A binder for this site on a DinB family protein from Acidobacteriota bacterium has to cover greasy side chains that lie among charged ones. Leucines and isoleucines on the target's helices sit close to glutamates, aspartates and arginines, so burying the first group risks stripping water from the second without supplying a partner. The structures and binding effects described here all come from prediction, and none is measured.

The target sequence is MTNEERALRTLLARIADWGEAHIKFDDAVKDFPVELRGKRPDGGPHSAWELLEHIRIAQWDIVEFTRDAKRHVSPEWPSGYWPSAPEPPSEGAWDESVAKVRDGMRALAEIANDLSFDLFARIEGGDGQTVLRELILAADHNSYHLGQLVMVRKILGA

The starting binder, an 80-residue minibinder, is DDDDDFISDEALEEVVSFLRRQLKEHHGFSDEQGEQFVASYHRVRANGNRATALYALLSQLASALLDPRYSLRGSRIADR

Folding the sequences together gives this model.
Amino acid sequence: MTNEERALRTLLARIADWGEAHIKFDDAVKDFPVELRGKRPDGGPHSAWELLEHIRIAQWDIVEFTRDAKRHVSPEWPSGYWPSAPEPPSEGAWDESVAKVRDGMRALAEIANDLSFDLFARIEGGDGQTVLRELILAADHNSYHLGQLVMVRKILGA
Amino acid sequence: DDDDDFISDEALEEVVSFLRRQLKEHHGFSDEQGEQFVASYHRVRANGNRATALYALLSQLASALLDPRYSLRGSRIADR
């Protein structure tokens, strides 16, 4: 492996939760008021719960596809990438979702650092996607929706 | 304060050149797209710090890799 590829992998291991330019995931969800988790701001289409779950599901889909596209079955688009209701379905659902997002971020970093993954090879069983493309997708998607989650939080006064 | 960032400006230039070659080979970049990619990185680097330039590089990678007009495969998540 070249020095350039090693440097690239180091960057890729960090980008799903890049804190150098914006707030990190953990800070965005920390102490989110229980009563606000399911509230959609006026004029907005999504609650914090909806955005949190969308991040979790999409990241999980990307990780599992990258690891084993031959066996992985993606959810139905678009409904399977969103929860069925704007609020958490039970006590504890929020914390469980947060923990799974963290697991997914660790998994993305593991893939980036795992030399058995060829960043530039097409993922076997996929539709032409490379590992690099999937890592960038996860980072791009996480940053986009994390920005929306932070905005929802600020609008609601939390 | 995170200097486990770890990458000299010189190494980062090499990463940008390496990515240009890989994008052409594996993601269908034209020579013009590759030139624009490198030029955009240099423009941001000349006008900002390393963290800003790295973020711009990653944003441009996302634009290039997730744009269905320039990808062999569309993104299921990136569809609007």

The binder's first helix lies along target E4, A7, L8 and F120, and its third helix crosses W18, I136 and D140. Loops near either end reach target L11 and H141. Each step edits the binder and is compared with the baseline, the best design so far.

The first step is E14Q/F18I, and the predicted association with the target is favored over that of the starting design. In the first helix, binder E14 sits close to the like charge of target E4. Glutamine keeps that contact without the charge and also reaches target N3, while binder S17 gains a hydrogen bond to E4. Binder I18 covers the same target residues as the phenylalanine: E4, E5, L8 and F120. Relief of repulsion is a plausible cause, though the edits are not separated. Both carry forward.

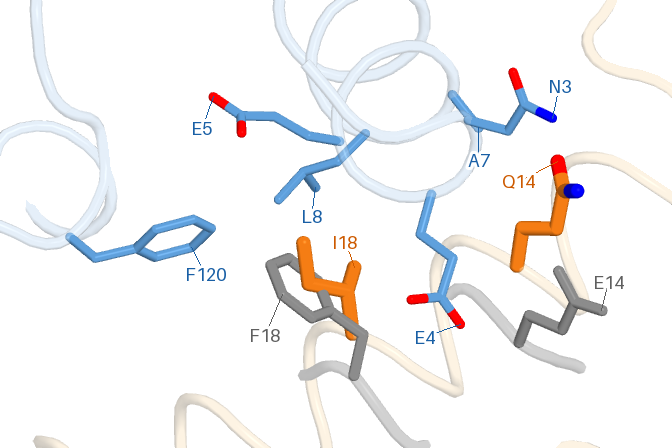
F18I and E14Q beside target N3, E4, L8 and F120, with old side chains in gray, new ones in orange and target residues in blue. Dashes in these pictures mark polar contacts in a single prediction; the text counts only contacts that most of the models share.

L58V/L65Y, in the third helix, likely makes a much looser binder than the baseline. Binder L58 rests against target I15 and W18, whereas the shorter valine only grazes I136. Binder L65 covers target L132, R133 and I136, and tyrosine keeps only R133. Both positions give up hydrophobic contact, which probably explains the loss, and the baseline stands.

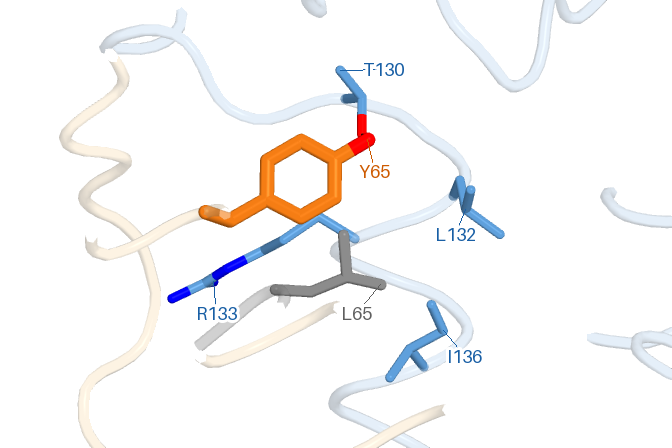
L65Y with target T130, L132, R133 and I136.

I read I7L as a predicted gain for binding. In the N-terminal loop, binder I7 touches target L11, while the leucine has no consistent target contact in this model. The contacts therefore do not explain the gain, but it belongs to this edit alone, and L7 joins the baseline.

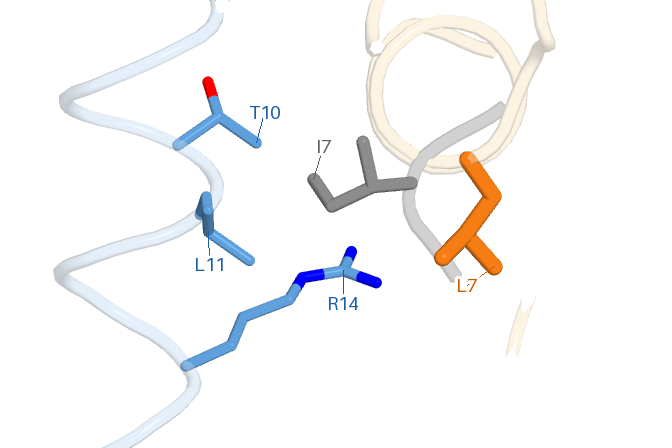
I7L near target T10, L11 and R14.

H26V/L66Q/A78Y is expected to reduce binding. In the first helix, binder position 26 trades packing on target F120 for a backbone hydrogen bond to R122. In the third helix, Q66 loses the leucine's contacts with target R133, L137 and D140. Binder Y78, in the C-terminal loop, moves onto L137 and D140 and hydrogen bonds to the latter, where alanine only skims W77, H141 and H145. The new bonds apparently do not repay the lost packing, and the edits are dropped.

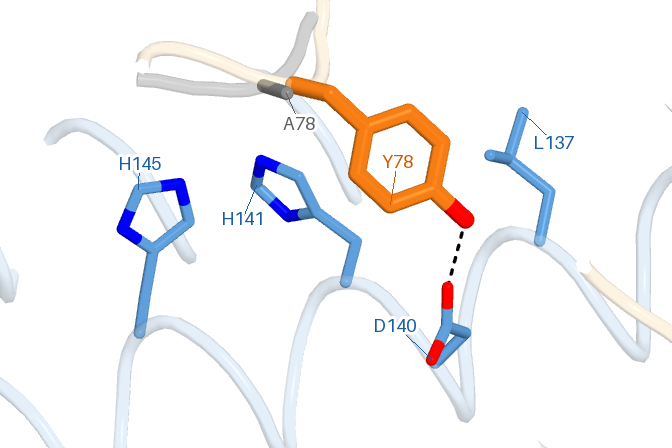
A78Y among target L137, D140, H141 and H145.

Set against the baseline, L66R/G74R/D79E has far inferior predicted binding. The variant yields no reliable bound arrangement, so its contacts cannot be read. In the baseline, binder L66 lies on target R133, L137 and D140, while in the C-terminal loop G74 brushes R133 and D79 has no regular partner. Adding two arginines near target R133, one in place of a packed leucine, could be the trouble. None of the edits is kept.

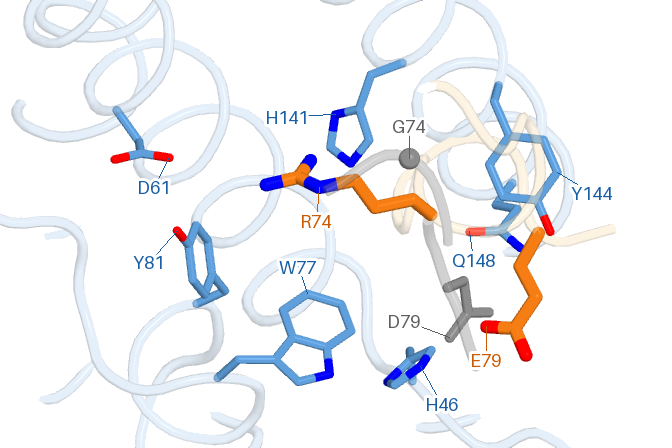
D79E and G74R, with the variant laid onto the earlier design's pose, and target residues including D61, W77, Y81 and H141.

For the binder carrying A62Y, the computed association is disfavored relative to the baseline. Alanine and tyrosine at this third-helix position both contact target D140, so the ring finds no new partner. Elsewhere, binder I77 gains target Y81 and binder H26 loses F120. The likely reading is that there is little room against D140 and the extra bulk shifts the binder. Alanine stays.

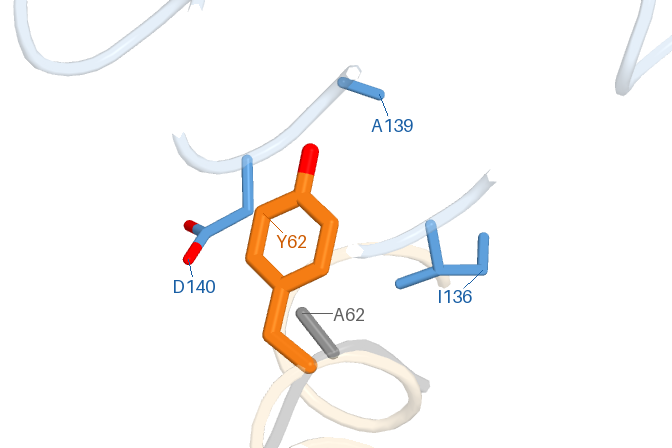
A62Y facing target I136, A139 and D140.

A51R/L54R/I77F likely makes a tighter binder. In the third helix, binder A51 hardly reaches target E20, while arginine lies along it and hydrogen bonds to the backbone of G19 and E20. Binder position 54 exchanges packing on target W18 for a salt bridge with E20. In the C-terminal loop, binder I77 touches target H141, and phenylalanine extends this to A58, I62, W77, Y81 and L137. Positive charge suits the acidic loop and a ring suits the hydrophobic patch, but their shares are unknown. All three enter the baseline.

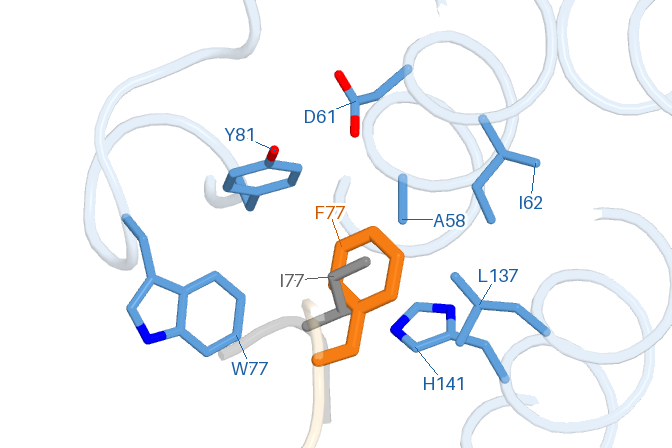
I77F against target A58, I62, W77, Y81, L137 and H141.

By my reading of the prediction, F6Y/Q22A/H27Y/L72V is a gain. Binder Y6, in the N-terminal loop, keeps the ring's packing on target T10, L11 and R14 and adds a hydrogen bond to E20. In the first helix, binder A22 still touches target F120, and Y27 retains the histidine's packing and hydrogen bond with T130. Binder loop position 72 goes from grazing target D127 to resting on G128. The Y6 hydroxyl is an attractive explanation, though it is not isolated. The whole set is carried forward.

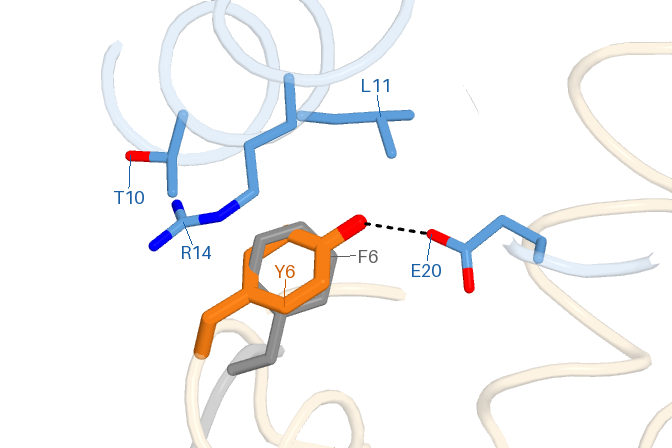
F6Y with target T10, L11, R14 and E20.

The modelled effect of L7W/R51H is to reduce binding. Binder L7 by now sits on target A7, T10 and L11, and tryptophan shifts toward L11, R14 and W18. Binder H51 keeps a hydrogen bond to target E20 but lacks the arginine's salt bridge and backbone bonds, as suits a shorter, mostly neutral side chain. Binder Y55 also loses target W18. Either edit could be responsible, and neither is retained.

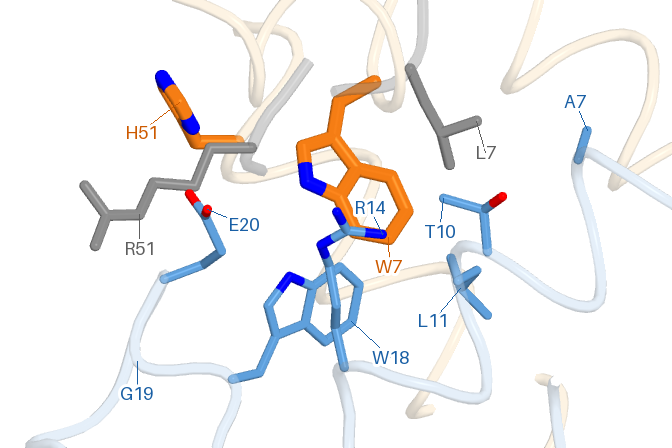
L7W and R51H near target A7, T10, L11, R14, W18 and E20.

Y6M/R51H/R76I is computed to bind less well than the baseline. Methionine at binder position 6 holds none of the tyrosine's contacts with target T10, L11, R14 and E20. Binder H51 again hydrogen bonds to E20 without a salt bridge. In the C-terminal loop, binder I76 reaches target Y81, where arginine has no settled contact. That addition seems too little to offset the changes around E20, so the baseline remains.

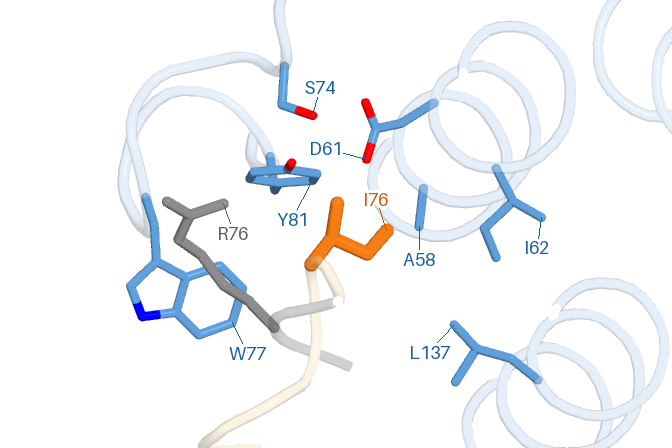
R76I with nearby target residues including D61, W77 and Y81.

With R80Q, the predicted association is on par with the baseline. Neither arginine nor glutamine at the binder's C-terminus makes a lasting target contact, which probably explains why removing the charge matters so little. The edit is not adopted.

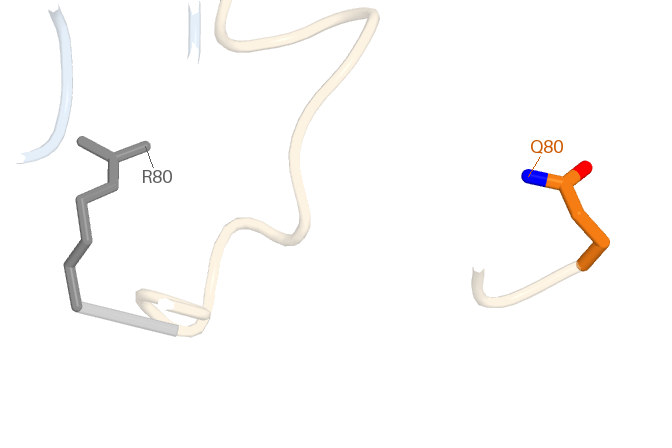
R80Q, with the old binder laid onto the new pose and no target residue close enough to be drawn.

G74D likely leaves the binder neither tighter nor looser. Binder G74 only skirts target D127 and Q129. Aspartate forms a salt bridge with target R133 and a hydrogen bond to Q129, but it also approaches the negative charges of D127 and E134. Attraction and repulsion may cancel on this mixed surface, even with further polar contacts from binder S75 and R76. Glycine stays.

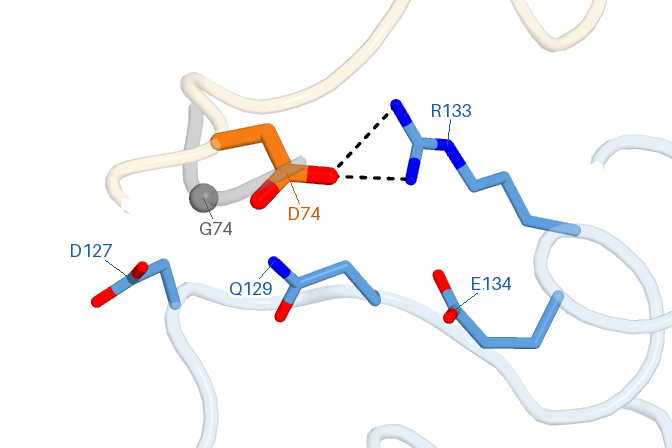
G74D among target D127, Q129, R133 and E134.

I take Y6V/I18M/A78R to be a large predicted loss. Binder V6 just reaches target T10, giving up L11, R14 and the bond to E20. Binder M18 keeps target E4, E5 and L8 but loses F120, and R78 finds no stable partner where alanine brushes R133. Binder S17 also loses its bond to E4. Thinner packing in both the N-terminal loop and the first helix is the probable cost, and the edits are discarded.

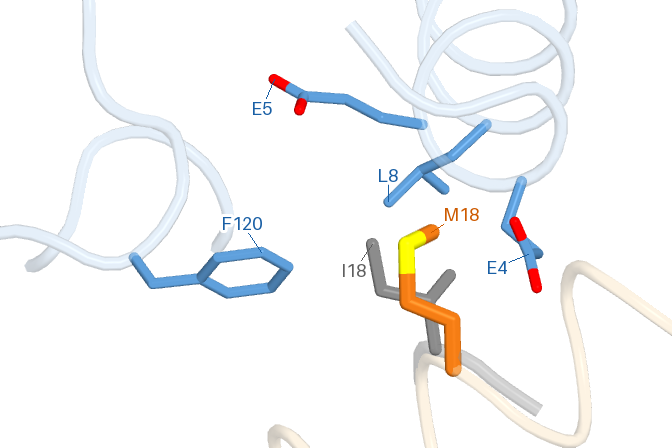
I18M beside target E4, E5, L8 and F120.

R51K/Y55A/R80Q does essentially nothing to predicted binding. Binder K51 lies against target E20 without the arginine's salt bridge or hydrogen bonds. In the third helix, A55 touches target W18 and E20, where tyrosine covers W18, A21 and H22. Binder Q80 remains unengaged. The R51 bonds thus look dispensable here, which cautions against blaming their loss alone for the two R51H results. The baseline is unchanged.

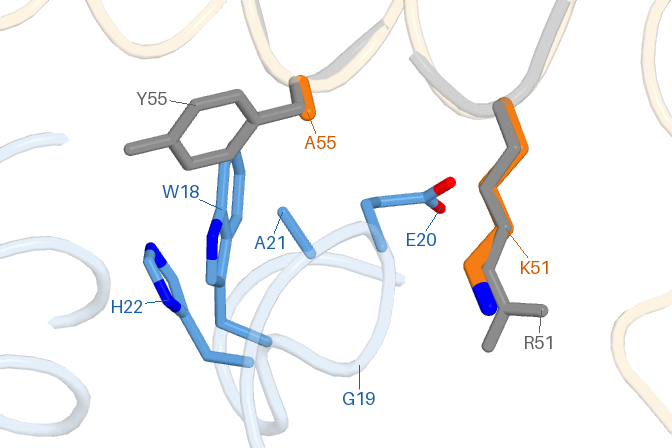
Y55A and R51K along target W18, G19, E20, A21 and H22.

A64I/R80Q is indistinguishable from the baseline in computed binding. Binder position 64, in the third helix, makes no regular target contact as alanine or isoleucine, so the added hydrophobic surface presumably has nothing to cover. Binder Q80 touches target W77 this time, without evident benefit. Neither edit carries forward.

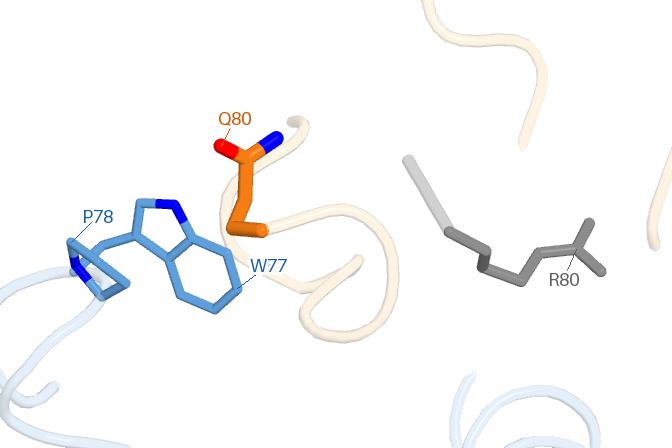
R80Q near target W77 and P78, with the old binder laid onto the new pose.

For Y6L/Q14R/L66F, the modelled association is strongly disfavored. Binder L6 makes only glancing contact with target T10, losing the tyrosine's hold on L11, R14 and E20. Arginine at binder position 14 touches target N3 and E4 as glutamine does, with no salt bridge. Binder F66 keeps the leucine's partners, target R133, L137 and D140, and adds I136. The visible loss is at position 6, although crowding by F66 cannot be excluded. The set is dropped.

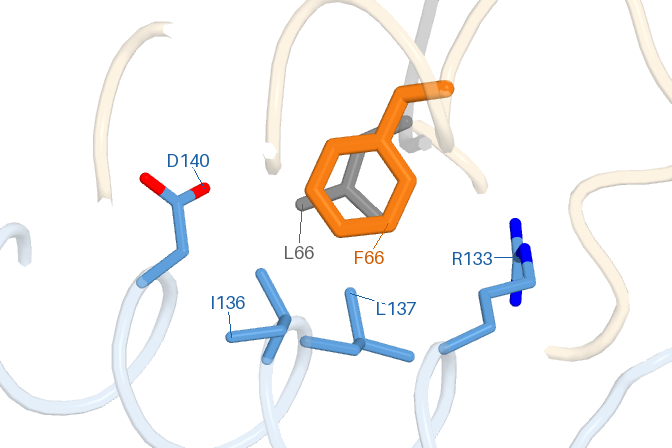
L66F against target R133, I136, L137 and D140.

L65F/S75Q/R80F probably makes the binder neither tighter nor looser. Binder F65 preserves the leucine's contacts with target L132, R133 and I136. In the C-terminal loop, Q75 loses the serine's hydrogen bond to R133, while the previously free position 80 settles on target H54, W77, Y81 and H141. These changes may offset one another, and none is kept. Since a ring is tolerated at 65 here, the earlier L58V/L65Y loss may stem from the hydroxyl or from V58.

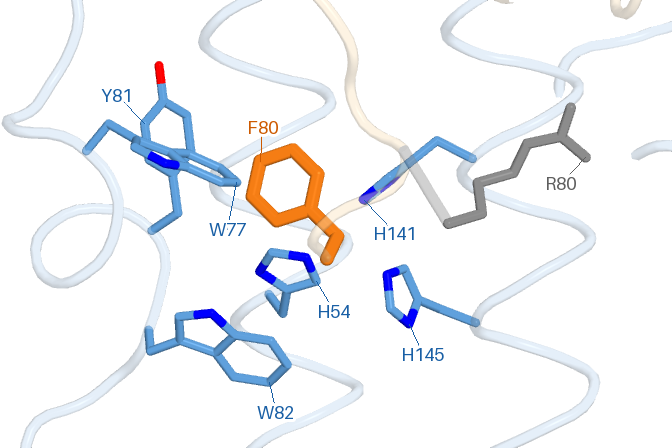
R80F near target H54, W77, Y81 and H141, with the old binder laid onto the new pose.

I see F77V as a non-event for predicted binding. Binder F77 lies on target D61, I62 and L137 in the baseline, and valine touches only A58. The ring is apparently unnecessary in this context, which hints that the arginines supplied much of the gain from A51R/L54R/I77F. The baseline keeps F77.

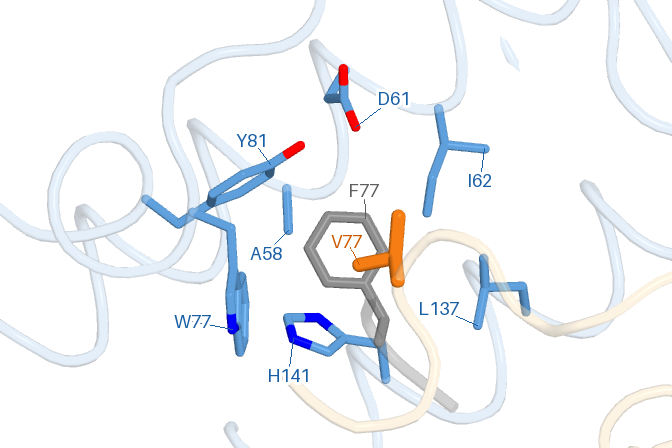
F77V with target A58, D61, I62 and L137.

The best design overall is the baseline reached with F6Y/Q22A/H27Y/L72V. It carries F6Y/I7L/E14Q/F18I/Q22A/H27Y/A51R/L54R/L72V/I77F and is predicted to bind far better than the start, with a confidently modelled interface.

Its sequence is DDDDDYLSDEALEQVVSILRRALKEHYGFSDEQGEQFVASYHRVRANGNRRTARYALLSQLASALLDPRYSVRGSRFADR

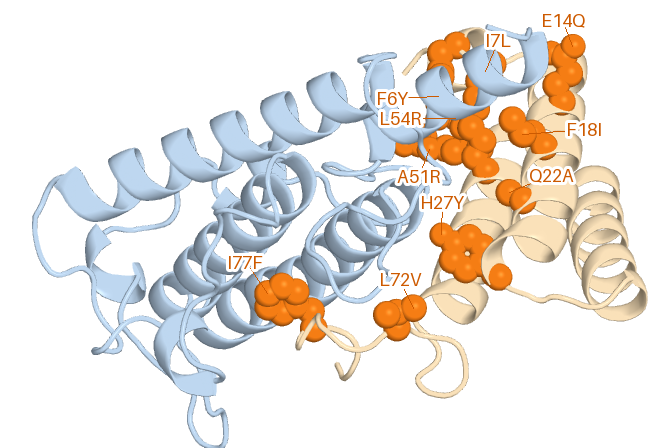
The whole final complex, with the target in pale blue, the binder in pale orange and side chains that differ from the start as orange spheres.

The predictions favor a binder that covers the target's hydrophobic patches closely and puts suitable polar groups at their acidic edges. Over target T10, L11 and R14, they favor an aromatic residue at binder position 6, with tyrosine also reaching E20, and leucine at 7. Every variant with an aliphatic residue at 6 fares worse, though each has other edits. Along target E4, L8 and F120, the preferred design has neutral Q14 and hydrophobic V15, I18 and L19, with Y27 bonding to target T130. Target E20 is paired with binder R51 and R54, and lysine is tolerated at 51.

In the binder's third helix, the models favor L58 against target I15 and W18, leucine or phenylalanine at 65 against L132 and I136, and L66 against L137. Position 62 is best left small opposite target D140. They argue against bulk there and, less directly, against polar replacements for the packed leucines, histidine at 51 and an acid beside target E4. Binder positions 64, 77 and 80 appear permissive, and extra contacts from the C-terminal loop do not by themselves bring a predicted gain.